Q: The target is H/ACA ribonucleoprotein complex subunit 2: MRYSNDTDCNSKIFPLAEKELQNKLIEFVQQAQQNGFVKKGANEATKALNRGKADIVIIAADTKPIEIVLHLPILCEDKNVPYVFVGSKAALGRACGVSRDVIAVAIINDKGKSAPSVETMKDEIEKLLF

The starting binder is a nanobody: QVQLVETGGGLVQTGGSLRLSCKASGRTSNIYRMGWFRQAPGKERDFVAKIRVGDGSITYADSVKGRFTISRDNASNMVYLLMNNLKPEDTAVYYCAAAAFVEDGNTPEVLEIYWGQGTQVTVSS

Predicted starting complex, target first:
Amino acid sequence: MRYSNDTDCNSKIFPLAEKELQNKLIEFVQQAQQNGFVKKGANEATKALNRGKADIVIIAADTKPIEIVLHLPILCEDKNVPYVFVGSKAALGRACGVSRDVIAVAIINDKGKSAPSVETMKDEIEKLLF
Amino acid sequence: QVQLVETGGGLVQTGGSLRLSCKASGRTSNIYRMGWFRQAPGKERDFVAKIRVGDGSITYADSVKGRFTISRDNASNMVYLLMNNLKPEDTAVYYCAAAAFVEDGNTPEVLEIYWGQGTQVTVSS
Repeated sequence: MRYSNDTDCNSKIFPLAEKELQNKLIEFVQQAQQNGFVKKGANEATKALNRGKADIVIIAADTKPIEIVLHLPILCEDKNVPYVFVGSKAALGRACGVSRDVIAVAIINDKGKSAPSVETMKDEIEKLLF
Repeated sequence: QVQLVETGGGLVQTGGSLRLSCKASGRTSNIYRMGWFRQAPGKERDFVAKIRVGDGSITYADSVKGRFTISRDNASNMVYLLMNNLKPEDTAVYYCAAAAFVEDGNTPEVLEIYWGQGTQVTVSS
């Protein structure tokens, strides 16, 4: 992962996954959805975070207005949960298996079980969060 | 709002060790993560290591795992990078970084990354 010494990391949309990582994230969401580890929507992600069930939060950067998801980064930081923005709510919706846009998802743990490859994905995202 | 000052850089031979220090000052209560990046000439700044303030969890870049150790002294707002078994490819300017949310008039709050001035590490053959 590359970092520049410009002001990009001070934007409302941080961290934003680069193309290669976005593809990995979309595939990861598809796998997690197939195994029942996805909560869809900003409200559902908020609930998962408050309940201590969220392992990763993924947020769509093209959410309009963006303000409706901006509480999620702060909440994730308070709960020590990795989070990342991806470019397309439409792509996130398709990864979740629905025909509508999805502006945020939480990847959850349930009854001591976690989504496949979740630890590898956490490590990738943690490097971006710095 | 947050100032970071690195010390401890220098010239060292391959296989040697250095310990970098970073002092955070100013509005430090809003810091969520601290860490280290490095930038070799002509390259982009690369992640090295970080520590979460909240639970102390640590992440390393693969290239330094097992050789570098990050630690933090909460009481003094110091973060350290102990670099062992140094290699010529570790030569870079090393930057301390802190991630903090800005409170002064931004609504909603925005995560900002604060950077130190950098300290040069040179590893000779």

Where do they meet?

A: The site combines the target's acidic Glu77, Asp78 and Glu126 with hydrophobic residues including Phe14, Leu70, Ile74 and the terminal Phe130. Numbering runs sequentially along each chain, without an antibody scheme. All structures and outcomes here are computed, so experiments might show something different.

Q: Does changing binder Tyr32 to Arg enhance affinity over the starting design?

A: No, predicted affinity is comparable. In CDR1, the tyrosine lies against target Glu77 and hydrogen-bonds to Asp78. Arginine only grazes them despite its complementary charge. The starting design remains the running best.

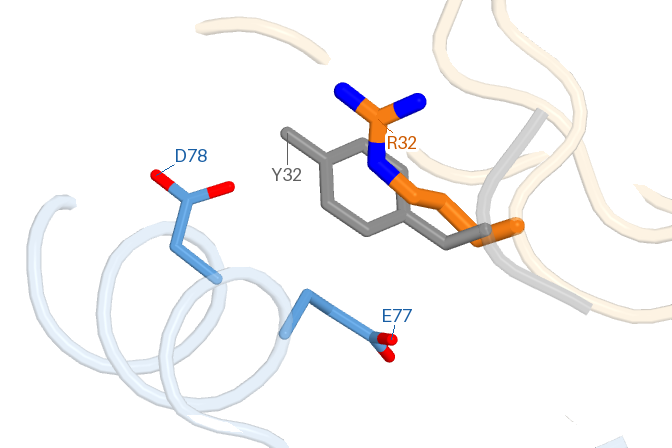
Tyr32 to Arg, with the old side chain gray, the new one orange, and target Glu77 and Asp78 blue. These views use one predicted model apiece and draw its polar contacts as dashes; some don't hold up in repeat predictions, and the text doesn't count them.

Q: Do Arg33 to Leu, Arg52 to Tyr, Thr59 to Arg and Ala98 to Trp together reduce the binder's affinity?

A: Yes, predicted affinity falls sharply, and the candidate has no reliable placement. The two original arginines form salt bridges to target Glu77, and Arg52 also pairs with Glu126. Losing those charges may hurt, but no change is tested alone.

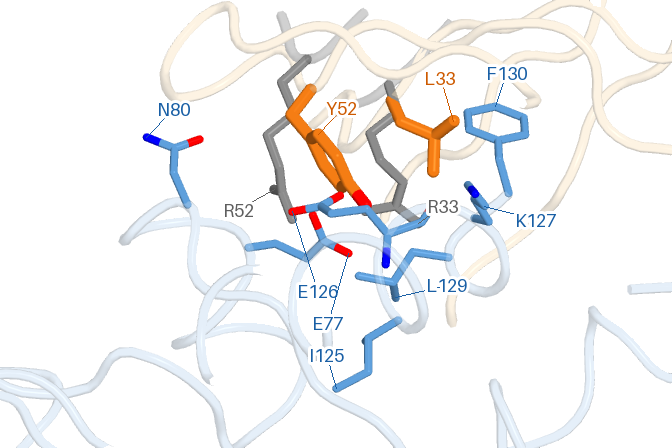
Arg52 to Tyr and Arg33 to Leu, laid onto the earlier pose near target Glu77, Asn80, Glu126 and Phe130.

Q: Can binder Asp55 to Pro be regarded as beneficial?

A: No, it is predicted to be inconsequential. Either residue in this CDR2 position rests against target Asn80. Elsewhere, polar contacts are gained with target Glu77, Asn80 and Glu126 and lost with Lys127. Asp55 stays.

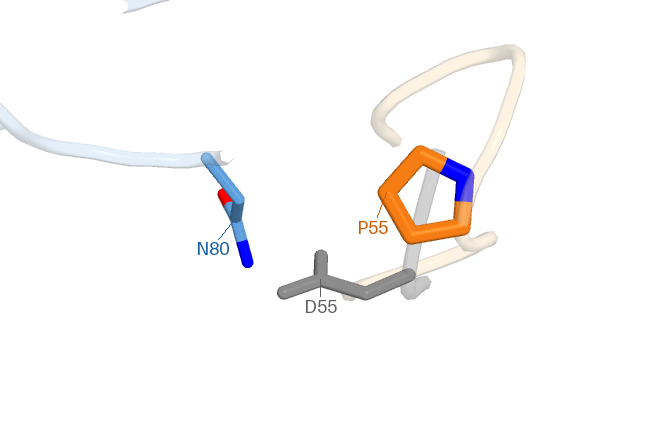
Asp55 to Pro beside target Asn80.

Q: Would Gly35 to Ala, Lys50 to Pro, Asp55 to Gly and Leu111 to Glu be a gain or a loss for the binder?

A: A large predicted loss, with no dependable pose. Proline cannot reproduce Lys50's salt bridge to target Glu126, and glutamate puts a charge where Leu111 meets target Phe14. Either could contribute, as could the other changes.

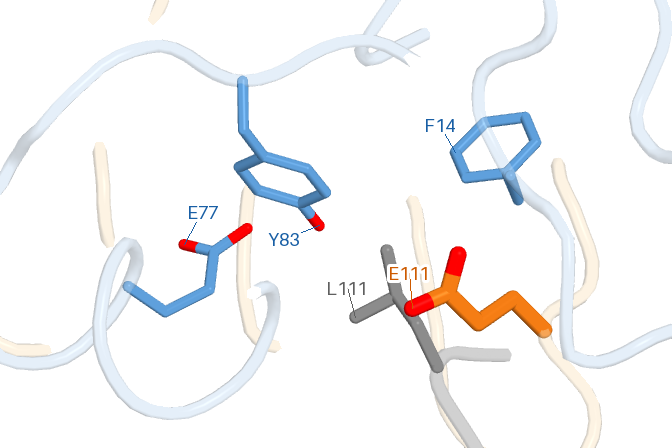
Leu111 to Glu near target Phe14, Glu77 and Tyr83.

Q: Rate binder Tyr32 to Ile as positive, negative or null for affinity.

A: Negative, by the prediction. Isoleucine lacks both the ring that lies on target Glu77 and a hydroxyl to offer Asp78. That may be why, though the candidate's pose is too uncertain to tell.

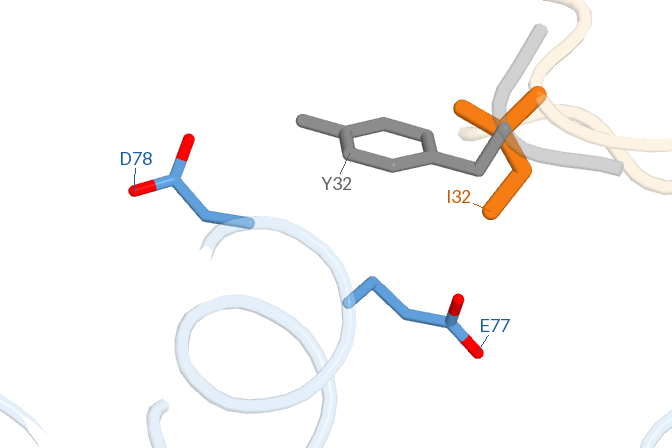
Tyr32 to Ile beside target Glu77 and Asp78.

Q: Does Ala99 to Arg undermine what the running best does well?

A: No, it builds on it, with a large predicted gain that makes this the running best. In CDR3, alanine hardly reaches target Phe130. Arginine lies against Phe14 and Phe130 and hydrogen-bonds to the latter's backbone, so its long stem and polar tip appear to suit this spot. The pose shifts too, leaving binder Leu111 against target Pro73 and Ile74.

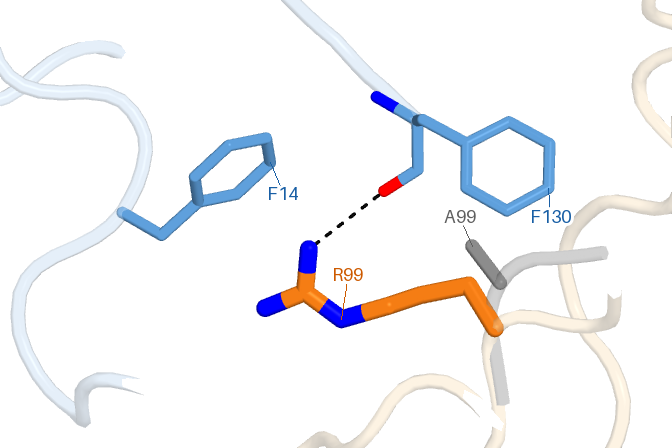
Ala99 to Arg beside target Phe14 and Phe130.

Q: Does the Leu111 to Thr candidate show enhanced affinity over the running best?

A: No, predicted affinity is greatly diminished. The smaller, more polar threonine gives up target Pro73 and Ile74 and only skims the region from Cys9 to Phe14. The binder shifts, and its Tyr32 loses target Asp78, suggesting that leucine helps hold the pose.

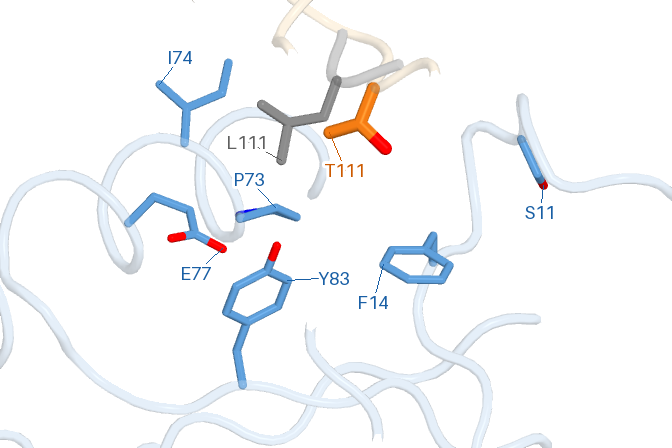
Leu111 to Thr near target Phe14, Pro73 and Ile74.

Q: Do Gly35 to Trp, Lys50 to Leu, Arg99 to Ser and Leu111 to Ile reduce the binder's affinity?

A: Yes, severely in the prediction, and no trustworthy pose emerges. The Lys50 and Arg99 side chains that bond to the target's terminal backbone are gone, and tryptophan may crowd target Phe130. Their separate effects are unknown.

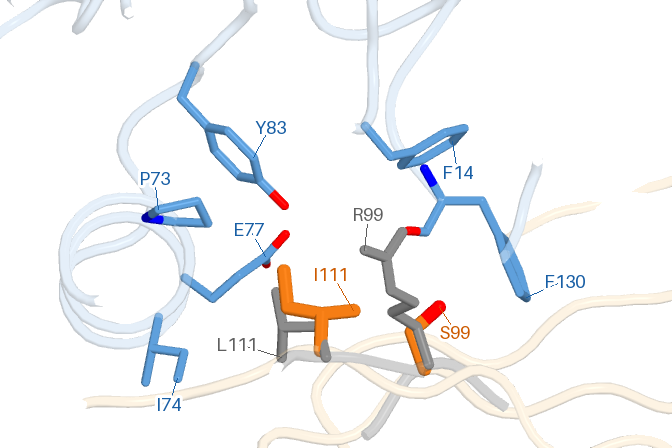
Leu111 to Ile and Arg99 to Ser, laid onto the earlier pose near target Phe14, Pro73, Ile74 and Phe130.

Q: Can binder Arg52 to Lys, Val102 to Arg, Pro108 to Arg and Glu109 to Tyr be regarded as beneficial together?

A: Yes, they are predicted to help, and all four enter the running best. Lys52 keeps the salt bridge to target Glu126 and now hydrogen-bonds to Asn80. Arg108 retains proline's contact with target Glu67 but not Leu70. Position 109 still just brushes the target, and 102 makes no lasting contact. Binder Asp55 and Arg99 gain hydrogen bonds to target Asn80 and the Cys9 backbone, respectively. No single change can take the credit.

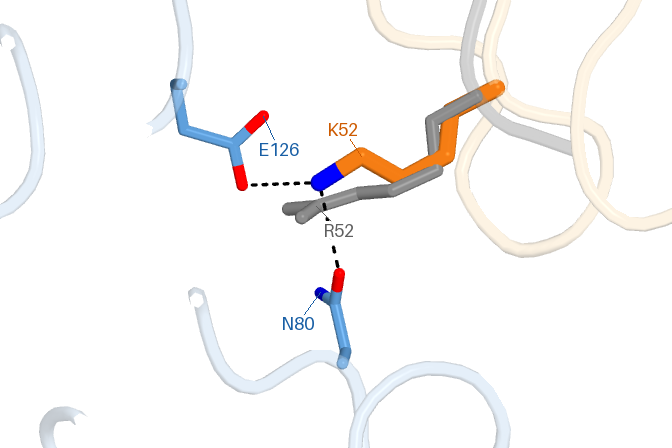
Arg52 to Lys beside target Asn80 and Glu126.

Q: Would binder Ser57 to His be a gain or a loss for binding?

A: Neither, as modelled. Serine has no consistent partner, and histidine only grazes target Glu126, so Ser57 stays.

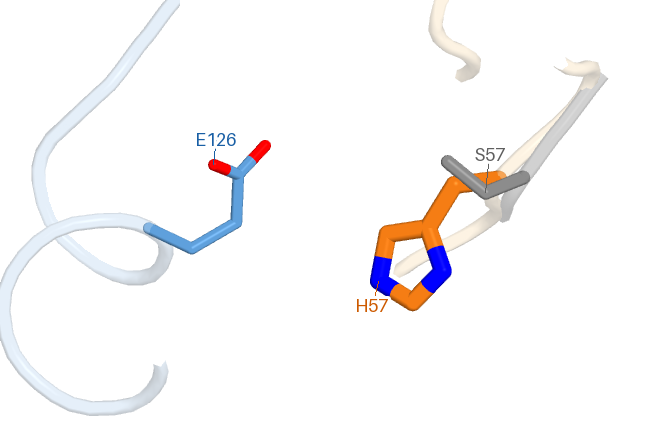
Ser57 to His near target Glu126.

Q: How do binder Tyr32 to Glu, Lys52 to Gln, Leu111 to Lys and Ile113 to Met rate together for affinity?

A: Strongly negative, in the prediction. The binder adopts a different pose, where Lys111 bonds to target Glu77 and Tyr83. However, position 32 loses target Glu77 and Asp78, 52 loses its bonds to Asn80 and Glu126, and 113 loses Cys9 and Asn10. Repulsion between binder Glu32 and the acidic patch is one possible contributor.

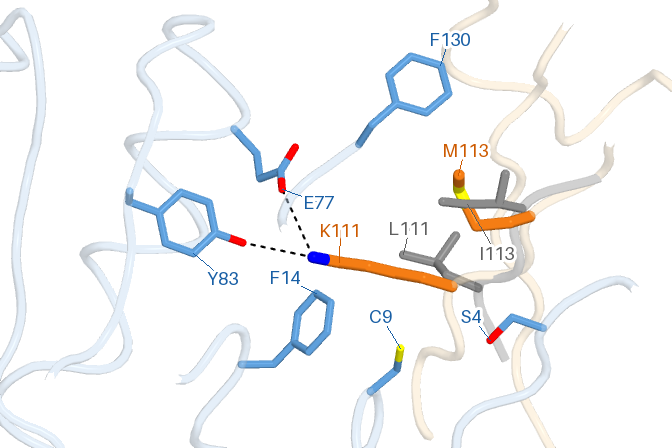
Leu111 to Lys and Ile113 to Met near target Phe14, Glu77, Tyr83 and Phe130, with the old binder laid onto the new pose.

Q: Does Val110 to Leu undermine the running best?

A: No, it keeps pace in predicted binding. Valine skims target Ile74, whereas leucine rests on Lys12. That contact brings no clear benefit, and the change is not kept.

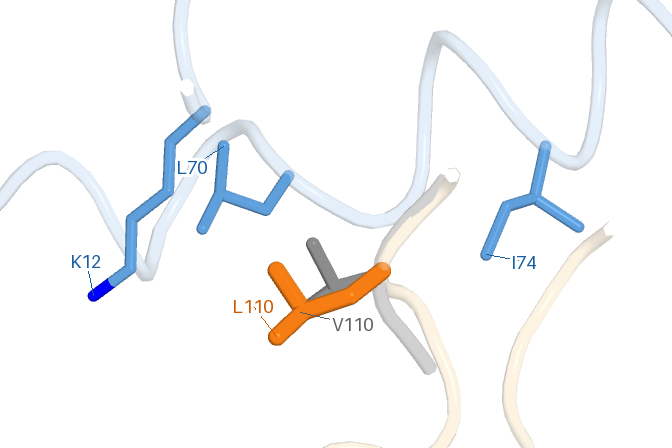
Val110 to Leu near target Lys12, Leu70 and Ile74.

Q: Does Arg99 to Phe enhance affinity over the running best?

A: No, computed affinity is much diminished. The ring meets target Tyr3 and Phe130 but leaves Phe14 and cannot make arginine's hydrogen bonds to the Cys9 and Phe130 backbones. The pose shifts, separating binder Tyr32 from target Asp78.

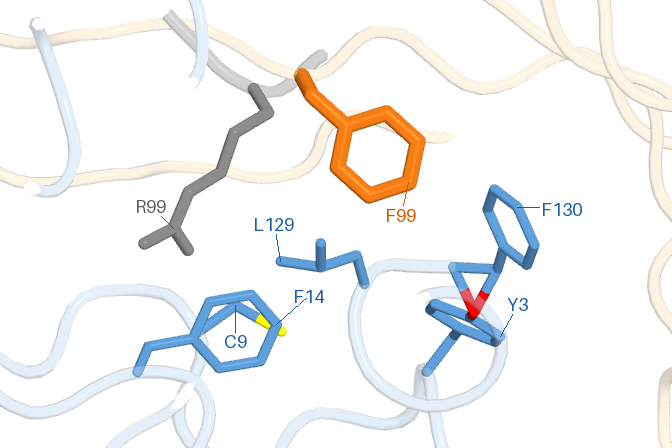
Arg99 to Phe among target Tyr3, Cys9, Phe14 and Phe130.

Q: Does Tyr32 to Arg reduce affinity when made in the present running best?

A: Yes, it is predicted to reduce it. Arginine keeps contact with target Glu77 and forms a salt bridge to Asp78, replacing tyrosine's hydrogen bond and close fit there. Tyrosine gains that fit only with the arrival of binder Arg99, which may explain why the same change is neutral in the starting design.

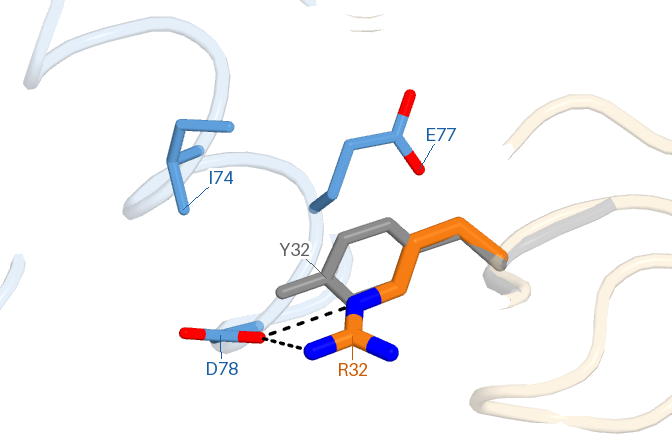
Tyr32 to Arg near target Ile74, Glu77 and Asp78.

Q: Is binder Asp55 to Glu beneficial for engaging the target?

A: No, it is expected to make little difference, and it is not kept. The hydrogen bond to target Asn80 disappears without replacement, suggesting that it is dispensable.

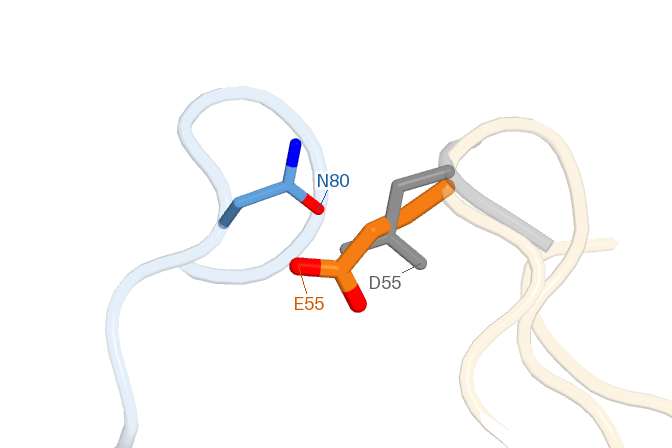
Asp55 to Glu near target Asn80.

Q: Would binder Tyr109 to His be a gain or a loss?

A: Neither one, by the prediction. Tyrosine lightly touches target Leu70 and Ile74, and histidine only Ile74. Binder Arg99 and Ile113 lose their contacts with target Cys9 at no evident cost. Tyr109 stays.

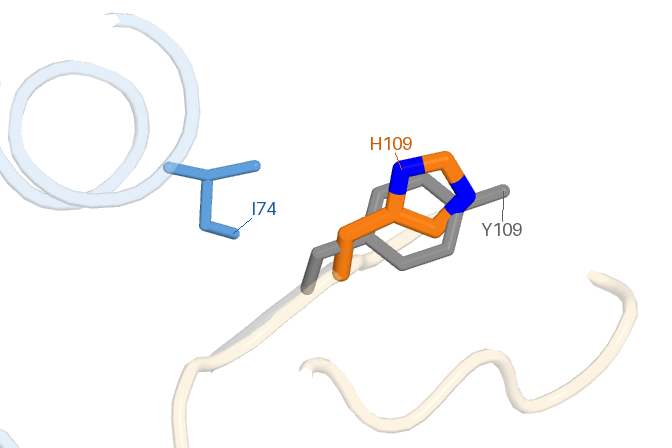
Tyr109 to His near target Ile74.

Q: Rate binder Arg99 to Leu as positive, negative or null for affinity.

A: Negative, as modelled. Leucine preserves contact with target Phe14 and Phe130 but loses arginine's hydrogen bonds to the target backbone. Binder Ile113 also loses contact with target Cys9 and its bond to Asn10. Hydrophobic bulk alone seems unable to replace arginine.

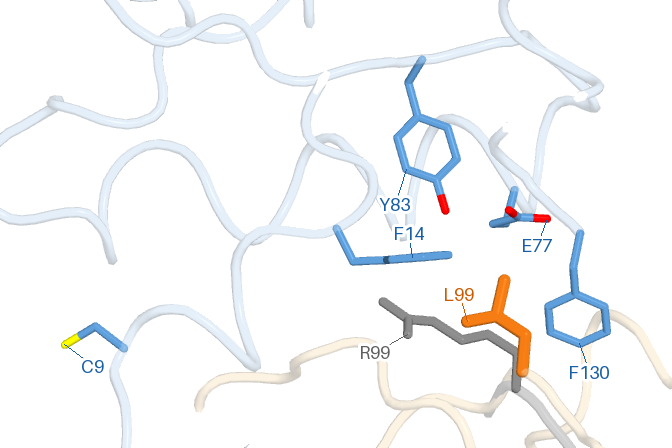
Arg99 to Leu among target Cys9, Phe14 and Phe130.

Q: Does Val110 to Phe undermine what the running best does well?

A: No, it improves predicted binding and is kept. Where valine only skims target Ile74, the ring lies against both Lys12 and Leu70. Leucine engages only Lys12, so the wider reach may matter. Binder Arg108 also gains contact with target Ile74 and a salt bridge to Asp78, although binder Asp55 and Ile113 lose hydrogen bonds.

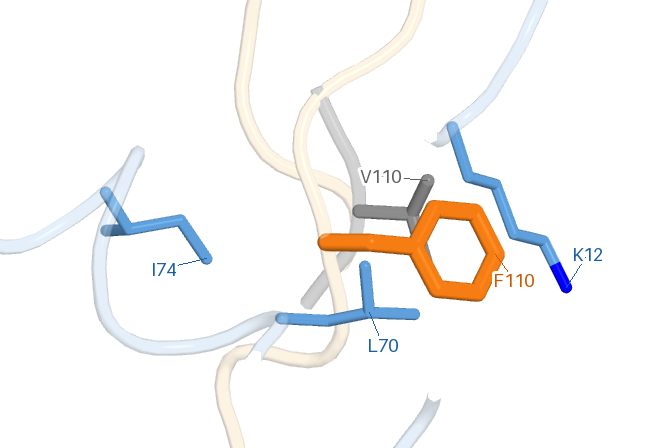
Val110 to Phe near target Lys12, Leu70 and Ile74.

Q: Which design is best overall?

A: The one carrying Arg52 to Lys, Ala99 to Arg, Val102 to Arg, Pro108 to Arg, Glu109 to Tyr and Val110 to Phe. It is predicted to bind far better than the start, with a confidently modelled interface.

Its sequence is: QVQLVETGGGLVQTGGSLRLSCKASGRTSNIYRMGWFRQAPGKERDFVAKIKVGDGSITYADSVKGRFTISRDNASNMVYLLMNNLKPEDTAVYYCAARAFREDGNTRYFLEIYWGQGTQVTVSS

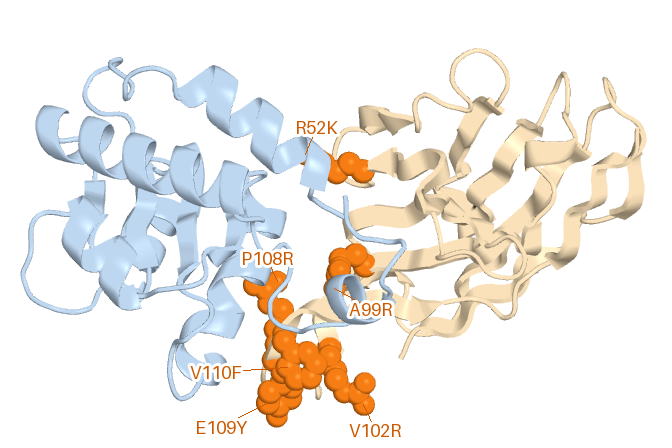
The final complex, with the target pale blue, the binder pale orange and the changed side chains as orange spheres.

Q: What does this target want from a binder?

A: The predictions favor surrounding target Phe130 with both nonpolar contact and hydrogen-bond donors. Binder Arg99 supplies both, alongside Lys50, Phe37 and Ile113. They also favor positive side chains at binder positions 33, 52 and 108 facing the target's acids, though those positions are only tested in combinations. Tyrosine suits position 32 against target Glu77 and Asp78, phenylalanine suits 110 against Lys12 and Leu70, and leucine suits 111 against Pro73 and Ile74.

They disfavor purely hydrophobic replacements for binder Arg99, a small polar residue at 111, and trading Tyr32 away for a salt bridge. The single changes tried at binder positions 55, 57 and 109 make little predicted difference.